The target is a disease resistance R13L4/SHOC-2-like LRR domain-containing protein from the tree Rubroshorea leprosula, and the chain used here may be only one domain of it. Leucine-rich repeats commonly serve as protein-binding surfaces. The binder is a minibinder of 75 residues. Every structure and every outcome below is computed; nothing has been measured at the bench.

Target sequence: MHLRYINFACSEKVERLPEALYNILNSENLSVTGCLNLKHLPESIGKLLNLRILVTNGCLALTHYPKNIRKLTSLRNVVGVIARADRNDDKEFSLADLGNLKHLRTVWMKVVGNSIDKDEAREAELRNVEELLIYLEGEAEEDDIKEALHPPPGIRFSFRDDYWLIPPGLR

Starting binder sequence: MKINRERWFQISVTLPKDSEDGKRVKKAFKEYAEDNDNAEFWADEDDEDIFLTLKVYGDDIDSDEVVNVLINALR

Predicted structure:
Amino acid sequence: MHLRYINFACSEKVERLPEALYNILNSENLSVTGCLNLKHLPESIGKLLNLRILVTNGCLALTHYPKNIRKLTSLRNVVGVIARADRNDDKEFSLADLGNLKHLRTVWMKVVGNSIDKDEAREAELRNVEELLIYLEGEAEEDDIKEALHPPPGIRFSFRDDYWLIPPGLR
Amino acid sequence: MKINRERWFQISVTLPKDSEDGKRVKKAFKEYAEDNDNAEFWADEDDEDIFLTLKVYGDDIDSDEVVNVLINALR
């Protein structure tokens, strides 16, 4: 299979991605856009071990990523990753799980909660990331989030209100 | 039975323009749209790639069936 890119888009009433997604084993690029009511990514997404680019921004009903995303160690660009700081669920991808993704360059992340655990932020190992964009959902203050994440000098770091926009240059 | 066009599901893929996979997916998407009144197919291309889209409408879309059109074409 030689798919360069696959995109799924759906109307407001489609709430799940098809289970057959895992049969697309050689894709390096997966985008899900325009699915405003998509609530879940299938656990089988963790079988796409060659995935380098994952885009889920604009899926406003997503509440979490599945834990198996931590297995996608080839990821370089993740746009729309969700870090929940308001609960601890061992089936959900966590901020600390970003530390498993050693090749990350670009992270556009939604943070849900009122604060970030500093130990989880340290485990995320974001010092090698080139661009980090944060969308805050909840009562957290930007200064508190920045202090917890402790981004290194030279990183392109910003807070955004426009979570649904696709960054230029990702394809 | 009326087709509710407010509900839809769409797959868009990019493959090398002259690839066998591109030809098979194009044929499969086109035939599915010809066989199903609730489906549309279109294709576009540039110098290197073909862009293929299958869009399906209705209240009770079987998204697994639609994804399998692509998967079976690639086998």
């Amino acid at each position: 299979m030689h798919l360069r890119y696959i995109n799924f888009a759906c109307s407001e009433k489609v709430e799940r991605l098809p289970e057959a997604l895992y049969n697309i084993l050689n894709s390096e690029n997966l985008s899900v856009t325009g699915c405003l009511n998509l609530k879940h990514l299938p656990e089988s997404i963790g079988k796409l071990l060659n995935l380098r680019i994952l885009v889920t921004n604009g899926c406003l009903a997503l509440t979490h990523y599945p834990k198996n995303i931590r297995k996608l160690t080839s990821l370089r660009n993740v746009v729309g990753v969700i870090a929940r700081a308001d609960r601890n669920d061992d089936k959900e991808f966590s901020l600390a799980d970003l530390g498993n993704l050693k090749h990350l360059r670009t992270v556009w992340m939604k943070v849900v909660g009122n604060s970030i655990d500093k130990d989880e932020a340290r485990e995320a190992e974001l010092r090698n990331v080139e661009e980090l964009l944060i969308y805050l959902e909840g009562e957290a203050e930007e200064d508190d989030i920045k202090e917890a994440l402790h981004p290194p000098p030279g990183i392109r770091f910003s807070f955004r209100d426009d979570y649904w926009l696709i960054p230029p240059g990702l394809r | 039975m009326k087709i509710n066009r407010e509900r839809w599901f769409q797959i868009s893929v990019t493959l090398p323009k002259d690839s066998e996979d591109g030809k098979r997916v194009k044929k499969a998407f086109k035939e599915y749209a010809e066989d199903n009144d609730n489906a549309e197919f279109w294709a576009d291309e540039d110098d290197e790639d073909i862009f293929l889209t299958l869009k399906v409408y209705g209240d009770d879309i079987d998204s697994d069936e639609v994804v399998n059109v692509l998967i079976n074409a690639l086998r």

The site lies at the start of the target chain. It comprises a loop (Met1 to Leu3), a strand (Arg4 to Cys10), a second loop reaching Pro18, and a short helix carrying Ala20, Leu21 and Ile24. Much of it is hydrophobic, with positive charge at Arg4, Lys13 and Arg16. In the starting design, the binder's first strand (Trp8 to Leu15) pairs with the target strand, while its second helix lays Val67, Ile71 and Leu74 against the hydrophobic surface. Asp49 forms a salt bridge with target Arg4, and Asp64 forms one with target Arg16.

If Phe9Tyr and Ser12Pro are tested together, the mutant should come out far behind the current lead, here the starting design, which is retained. In the lead, Phe9 packs against target Phe8 and Pro18, and Ser12 pairs backbone to backbone with target Asn7. The mutant has no reliably predicted position on the target, so its contacts cannot be read. Proline is the likelier culprit, since it lacks the backbone N-H that strand pairing commonly uses, but the two edits are not separated.

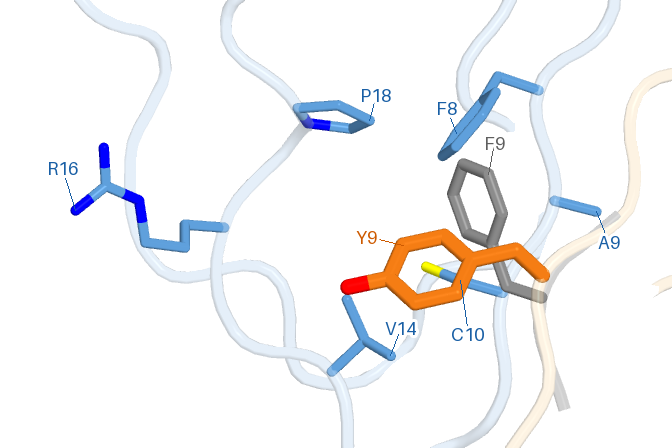
Close-up of Phe9Tyr, with the old side chain gray, the new one orange and target residues including Phe8, Val14 and Pro18 blue. Only one of the repeated predictions is pictured each time, with dashes for its possible hydrogen bonds; a bond that most other predictions lack is treated as absent in the text.

Ser63Lys with Asp64Ser is predicted to render the binder less potent at binding the target, and the lead stays as it is. Lys63 keeps the contact of Ser63 with target Pro18 and adds Val14. Asp64, however, gives up its salt bridge with Arg16 and its side-chain hydrogen bond to the backbone of Glu19, and Ser64 only grazes Pro18. The loss of a negative charge facing Arg16 probably matters.

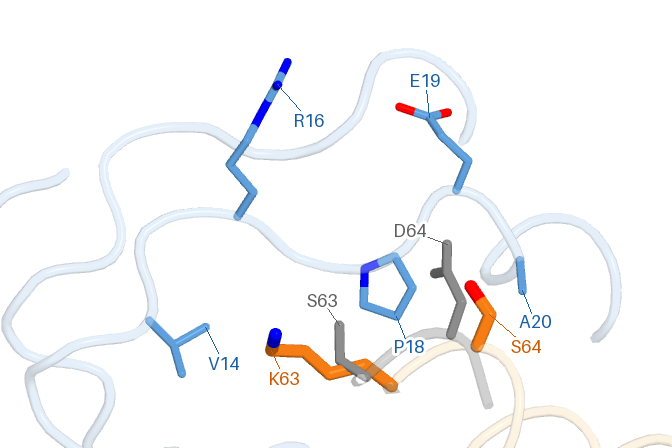
Close-up of Ser63Lys and Asp64Ser beside target residues Val14, Arg16, Pro18 and Glu19.

With Val13Leu, Asp21Gln, Asp64His and Leu74Ile in place, the binder plausibly binds the target worse, so none of the four is kept. Leu13 holds the same target residues as Val13, Leu3 and Ile6, and Gln21 gains packing on Met1. Ile74 exchanges Met1 and Leu3 for Ile24, while Phe9 gains Leu17. His64 still rests on Pro18 but loses the salt bridge and the hydrogen bond of Asp64, again a plausible cost, though the other edits may contribute.

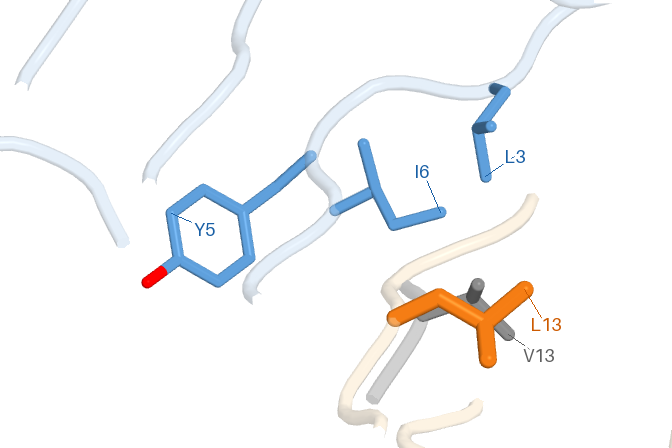
Close-up of Val13Leu beside target residues Leu3, Tyr5 and Ile6.

If Trp8Val and Val13Met are tested together, the mutant should come out ahead of the current lead, and it becomes the new one. Val8 keeps the backbone pairing with target Ser11 but loses the packing of Trp8 on Ala9, Cys10 and Ser11. Met13 still covers Leu3 and Ile6, and the unedited Phe9 now reaches Leu17. These contacts do not clearly explain the gain, nor do they show which edit brings it.

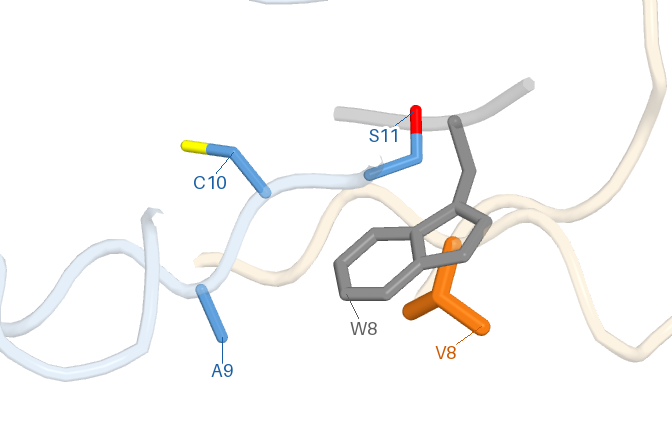
Close-up of Trp8Val beside target residues Ala9, Cys10 and Ser11.

Leu70Glu with Leu74Tyr is predicted to render the binder far less potent at binding the target, and both edits are dropped. In the lead, Leu70 lies lightly against target Ile6, Phe8 and Leu21, and Leu74 packs against Met1 and Ile24. No dependable placement is predicted for the mutant. A negative charge at position 70 would face hydrophobic side chains, which is a likely but unisolated cause.

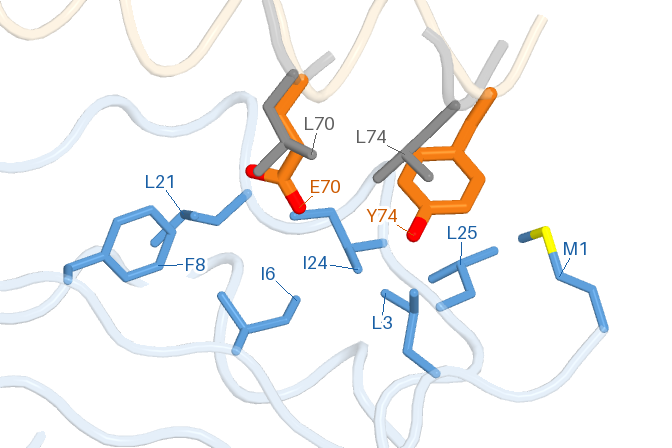
Close-up of Leu70Glu and Leu74Tyr beside target residues Met1, Ile6, Phe8, Leu21 and Ile24.

With Arg7Lys, Pro16Gly, Asp21Met and Leu70Arg in place, the binder plausibly binds the target much worse, and the lead is unchanged. There, Arg7 forms a salt bridge with target Glu12, Pro16 lightly touches His2 and Arg4, and Asp21 packs on Met1. The mutant's own contacts are too uncertain to interpret. Arg70 puts a charge beside the same hydrophobic residues as Glu70 did, which may be the common fault, although three other edits accompany it.

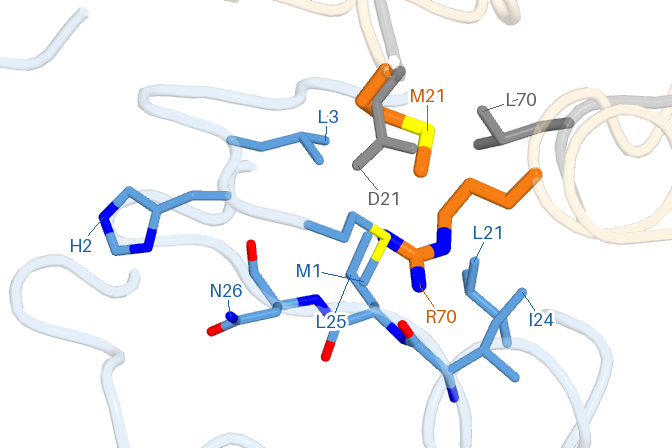
Close-up of Asp21Met and Leu70Arg, the mutant laid onto the earlier design's pose, beside target residues Met1, Leu3, Leu21 and Ile24.

If Pro16Glu and Asp21Ala are tested together, the mutant should come out level with the current lead, and it is not carried forward. Glu16 packs on target His2 and forms a salt bridge with Arg4, where Pro16 makes only slight contact. Ala21 keeps the packing of Asp21 on Met1. The new salt bridge perhaps adds little because Asp49 can already satisfy Arg4.

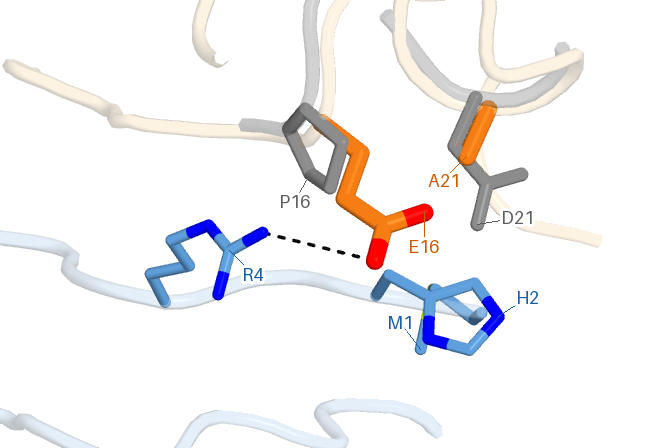
Close-up of Pro16Glu and Asp21Ala beside target residues Met1, His2 and Arg4.

Arg7Leu, Phe9Tyr, Gln10Glu and Ser12Asp together are predicted to render the binder more potent at binding the target, and the mutant is the new lead. Leu7 gives up the salt bridge with target Glu12 for a faint contact with Ser11. Tyr9 keeps Cys10, Val14 and Leu17 and adds Phe8, while Glu10 preserves the strand pairing with Ala9. Asp12 keeps its backbone pairing with Asn7 and adds another hydrogen bond to it; this polar match may help, though the gain belongs to the set. Leu74 loses its packing on Ile24.

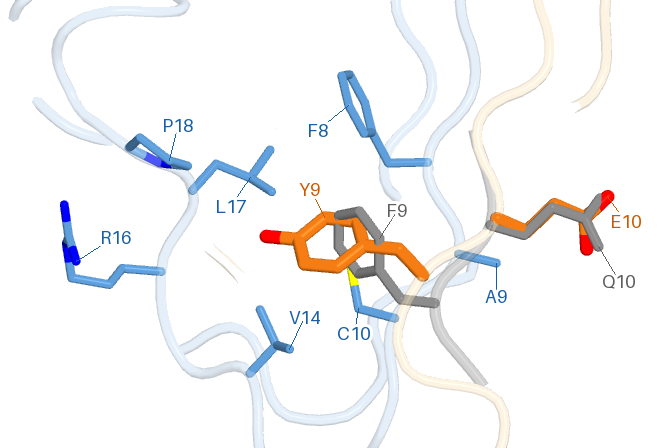
Close-up of Phe9Tyr and Gln10Glu beside target residues Phe8, Ala9, Cys10, Val14 and Leu17.

With Leu7Val and Ser19Val in place, the binder plausibly binds the target much worse, and neither edit is kept. Val7 touches target Ser11 as faintly as Leu7 does. Ser19 packs on Met1, whereas Val19 has no lasting contact, and Asp64 also loses Pro18. These losses look too small to account for so large a drop.

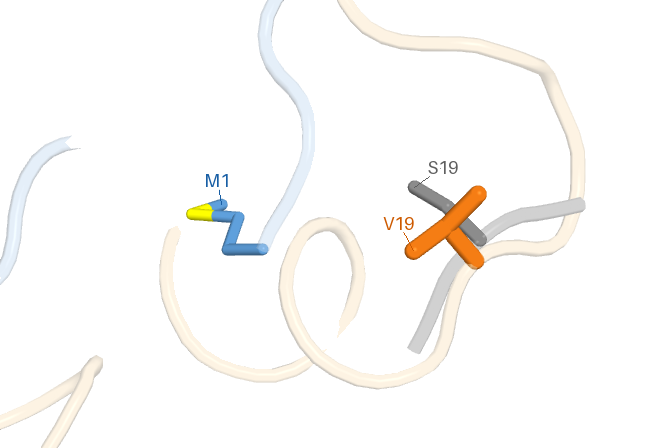
Close-up of Ser19Val beside target residue Met1.

If Asp59Glu and Ile71Asp are tested together, the mutant should come out far behind the current lead, which is retained. Ile71 packs on target Ala20, Leu21 and Ile24; Asp71 merely grazes Ile24. Glu59 loses a slight contact with Lys13. Elsewhere, Thr14 gains Tyr5, but Tyr9 loses Leu17 and Asp64 loses Pro18. A charged side chain suits this hydrophobic patch poorly, a probable reason for much of the drop.

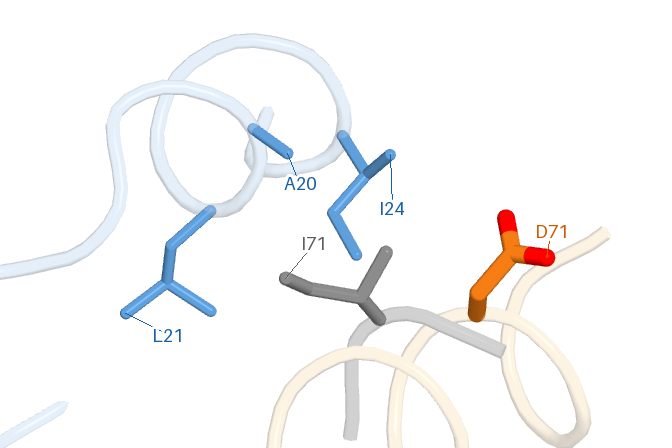
Close-up of Ile71Asp beside target residues Ala20, Leu21 and Ile24.

Leu7Arg, Tyr9Phe, Asp12Ser and Met13Val together are predicted to render the binder less potent at binding the target, and the lead stands. All four restore residues of the starting design. Arg7 makes only slight contact with target Ser11 and Glu12, and Phe9 keeps every neighbor of Tyr9. Ser12 retains the backbone pairing with Asn7 but not the extra hydrogen bond, and Val13 keeps Ile6 but loses Leu3. The backbones of Glu6 and Val8 each gain a hydrogen bond to Ser11. The shorter side chain at position 13 may contribute to the loss.

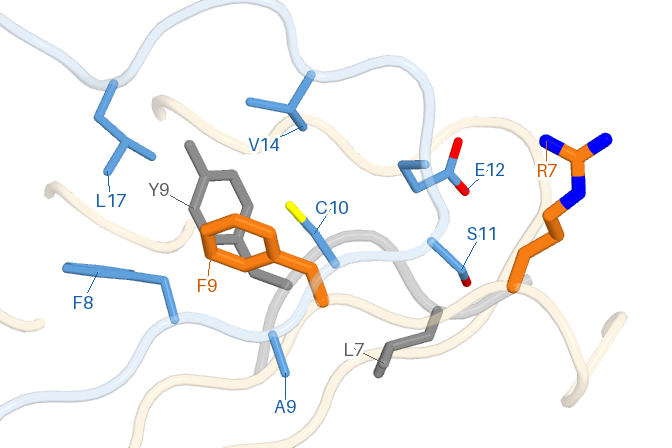
Close-up of Leu7Arg and Tyr9Phe beside target residues Phe8, Cys10, Ser11, Glu12 and Leu17.

With Met13Val and Val67Thr in place, the binder plausibly binds the target worse, and the mutant is set aside. Val13 this time holds both Leu3 and Ile6. Thr67 stays on target Pro18 but loses Leu21, Ile11 loses Ile6, and Glu10 gains packing on Ala9. Threonine's polar hydroxyl is perhaps less suited than valine to this hydrophobic surface, but the effect of Met13Val is not separated from it.

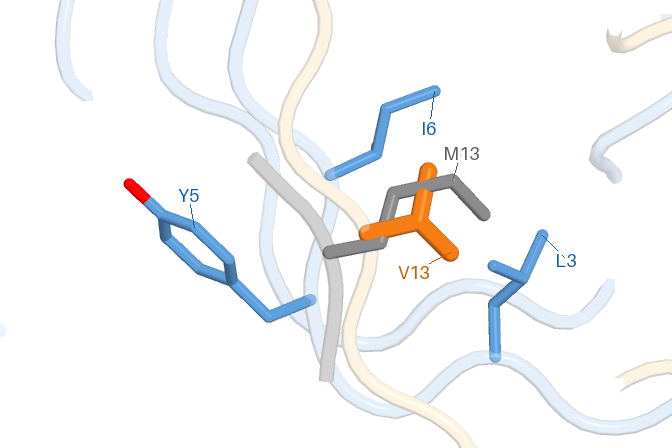
Close-up of Met13Val beside target residues Leu3, Tyr5 and Ile6.

If Met13Asn and Ile71Lys are tested together, the mutant should come out far behind the current lead, which remains in place. Met13 covers target Leu3 and Ile6, and Ile71 covers Ala20, Leu21 and Ile24. The prediction does not settle on a binding position for the mutant. Both edits set a polar or charged group against hydrophobic residues, a likely cause that cannot be assigned to either alone.

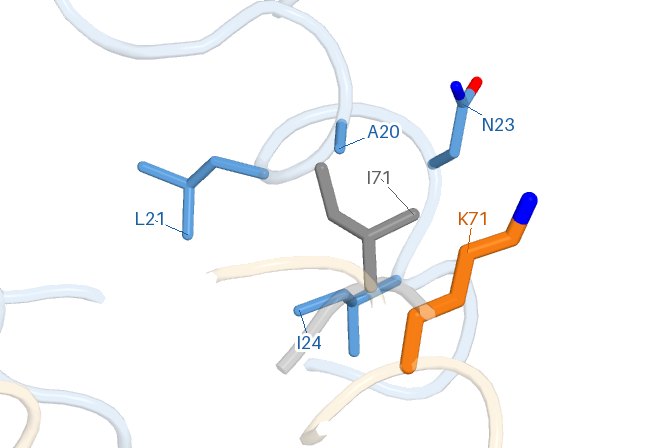
Close-up of Ile71Lys beside target residues Ala20, Leu21, Asn23 and Ile24.

Val8Phe with Asp18Gly is predicted to render the binder more potent at binding the target, and both edits enter the current lead. Phe8 keeps the backbone pairing with target Ser11 and adds packing on Ser11 and Val14. Position 18 has no steady target contact before or after. The backbone of Asp59 gains a hydrogen bond to Lys13, and Leu74 regains Ile24. The larger hydrophobic surface of Phe8 is a plausible source of the gain, though Gly18 is not tested apart from it.

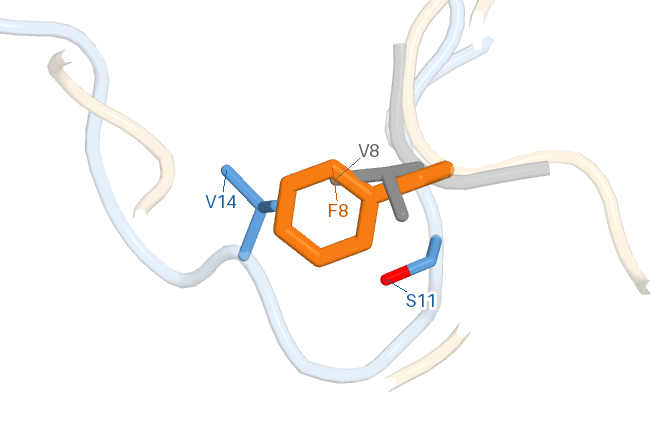
Close-up of Val8Phe beside target residues Ser11 and Val14.

With Ile11His, Trp42Glu, Asp64Asn and Val67Leu in place, the binder plausibly binds the target much worse, and the lead is unchanged. There, Ile11 packs on target Ile6 and Phe8, Asp64 on Pro18, and Val67 on Pro18 and Leu21, while Trp42 has no steady target contact. The mutant's placement is too uncertain for comparison. The more polar His11 may fit poorly between Ile6 and Phe8, but any of the four edits could be responsible.

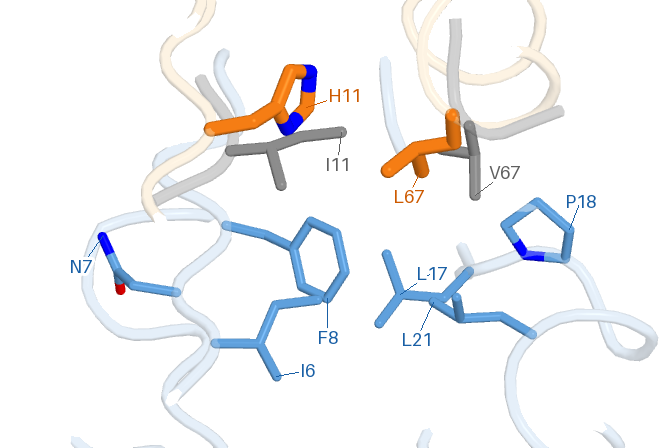
Close-up of Ile11His and Val67Leu beside target residues Ile6, Phe8, Pro18 and Leu21.

If Leu7Val and Ile71Leu are tested together, the mutant should come out far behind the current lead, and neither edit is adopted. Leu71 packs on the same target residues as Ile71: Ala20, Leu21 and Ile24. Val7 keeps a slight touch on Ser11 but loses one on Ala9, and Asp59 gains a salt bridge with Lys13. The contacts do not explain the size of this drop.

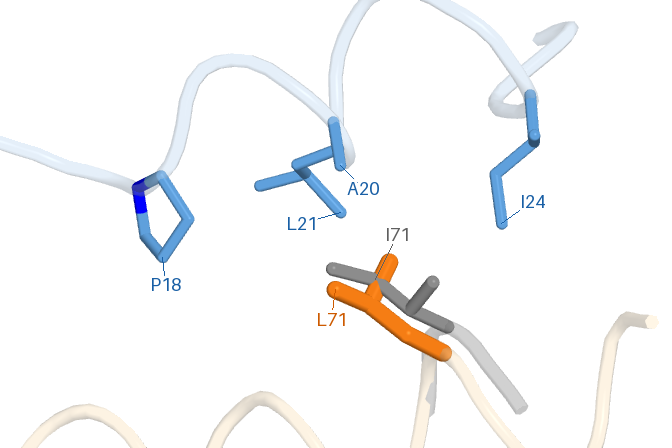
Close-up of Ile71Leu beside target residues Pro18, Ala20, Leu21 and Ile24.

The overall best design is therefore the one carrying Val8Phe and Asp18Gly on top of the earlier accepted edits. It is predicted to bind far better than the starting design, from which it differs by Arg7Leu, Trp8Phe, Phe9Tyr, Gln10Glu, Ser12Asp, Val13Met and Asp18Gly.

Final binder sequence: MKINRELFYEIDMTLPKGSEDGKRVKKAFKEYAEDNDNAEFWADEDDEDIFLTLKVYGDDIDSDEVVNVLINALR

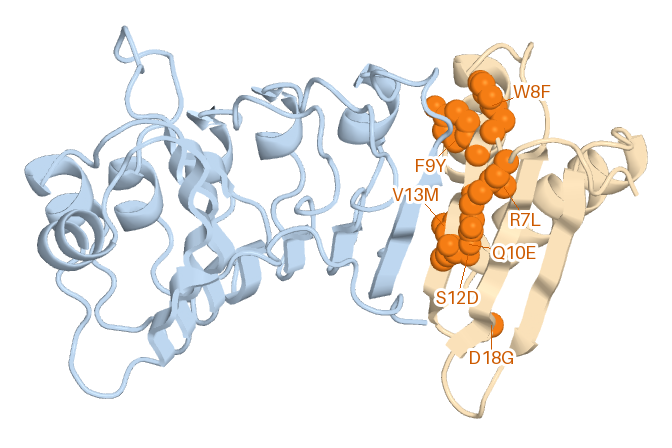
The whole final complex, with the target pale blue, the binder pale orange and the side chains that differ from the start shown as orange spheres.

Taken together, the predictions favor a binder that pairs its first strand with the target strand and covers the adjoining hydrophobic surface with its second helix. Along the strand, position 8 appears to suit phenylalanine, against Ser11 and Val14, and position 9 an aromatic residue, whether phenylalanine or tyrosine. Ile11 is best left hydrophobic against Ile6 and Phe8. Position 12 must keep its backbone pairing with Asn7; aspartate adds a hydrogen bond there, and proline is a poor prospect. Methionine is the favored choice at position 13, over Leu3 and Ile6, since every mutant replacing it fares worse, though always with other edits present.

On the helix, the predictions favor keeping Val67 and Ile71 over Pro18, Ala20, Leu21 and Ile24. Aspartate, lysine and even leucine at position 71 all accompany large predicted losses. Charge at position 70 is also best avoided, as both mutants that place it there fare far worse. Asp64 is worth retaining: serine, histidine and asparagine each appear in weaker mutants, although its salt bridge with Arg16 is absent from the final design. Asp49 supplies the negative charge that Arg4 calls for, and a second acid at position 16 brings no predicted gain. Position 7 makes little contact, yet both mutants with valine there fare far worse, for reasons the contacts leave open. Because the edits are always tested in company, these preferences are guides to the next design rather than settled effects of single residues.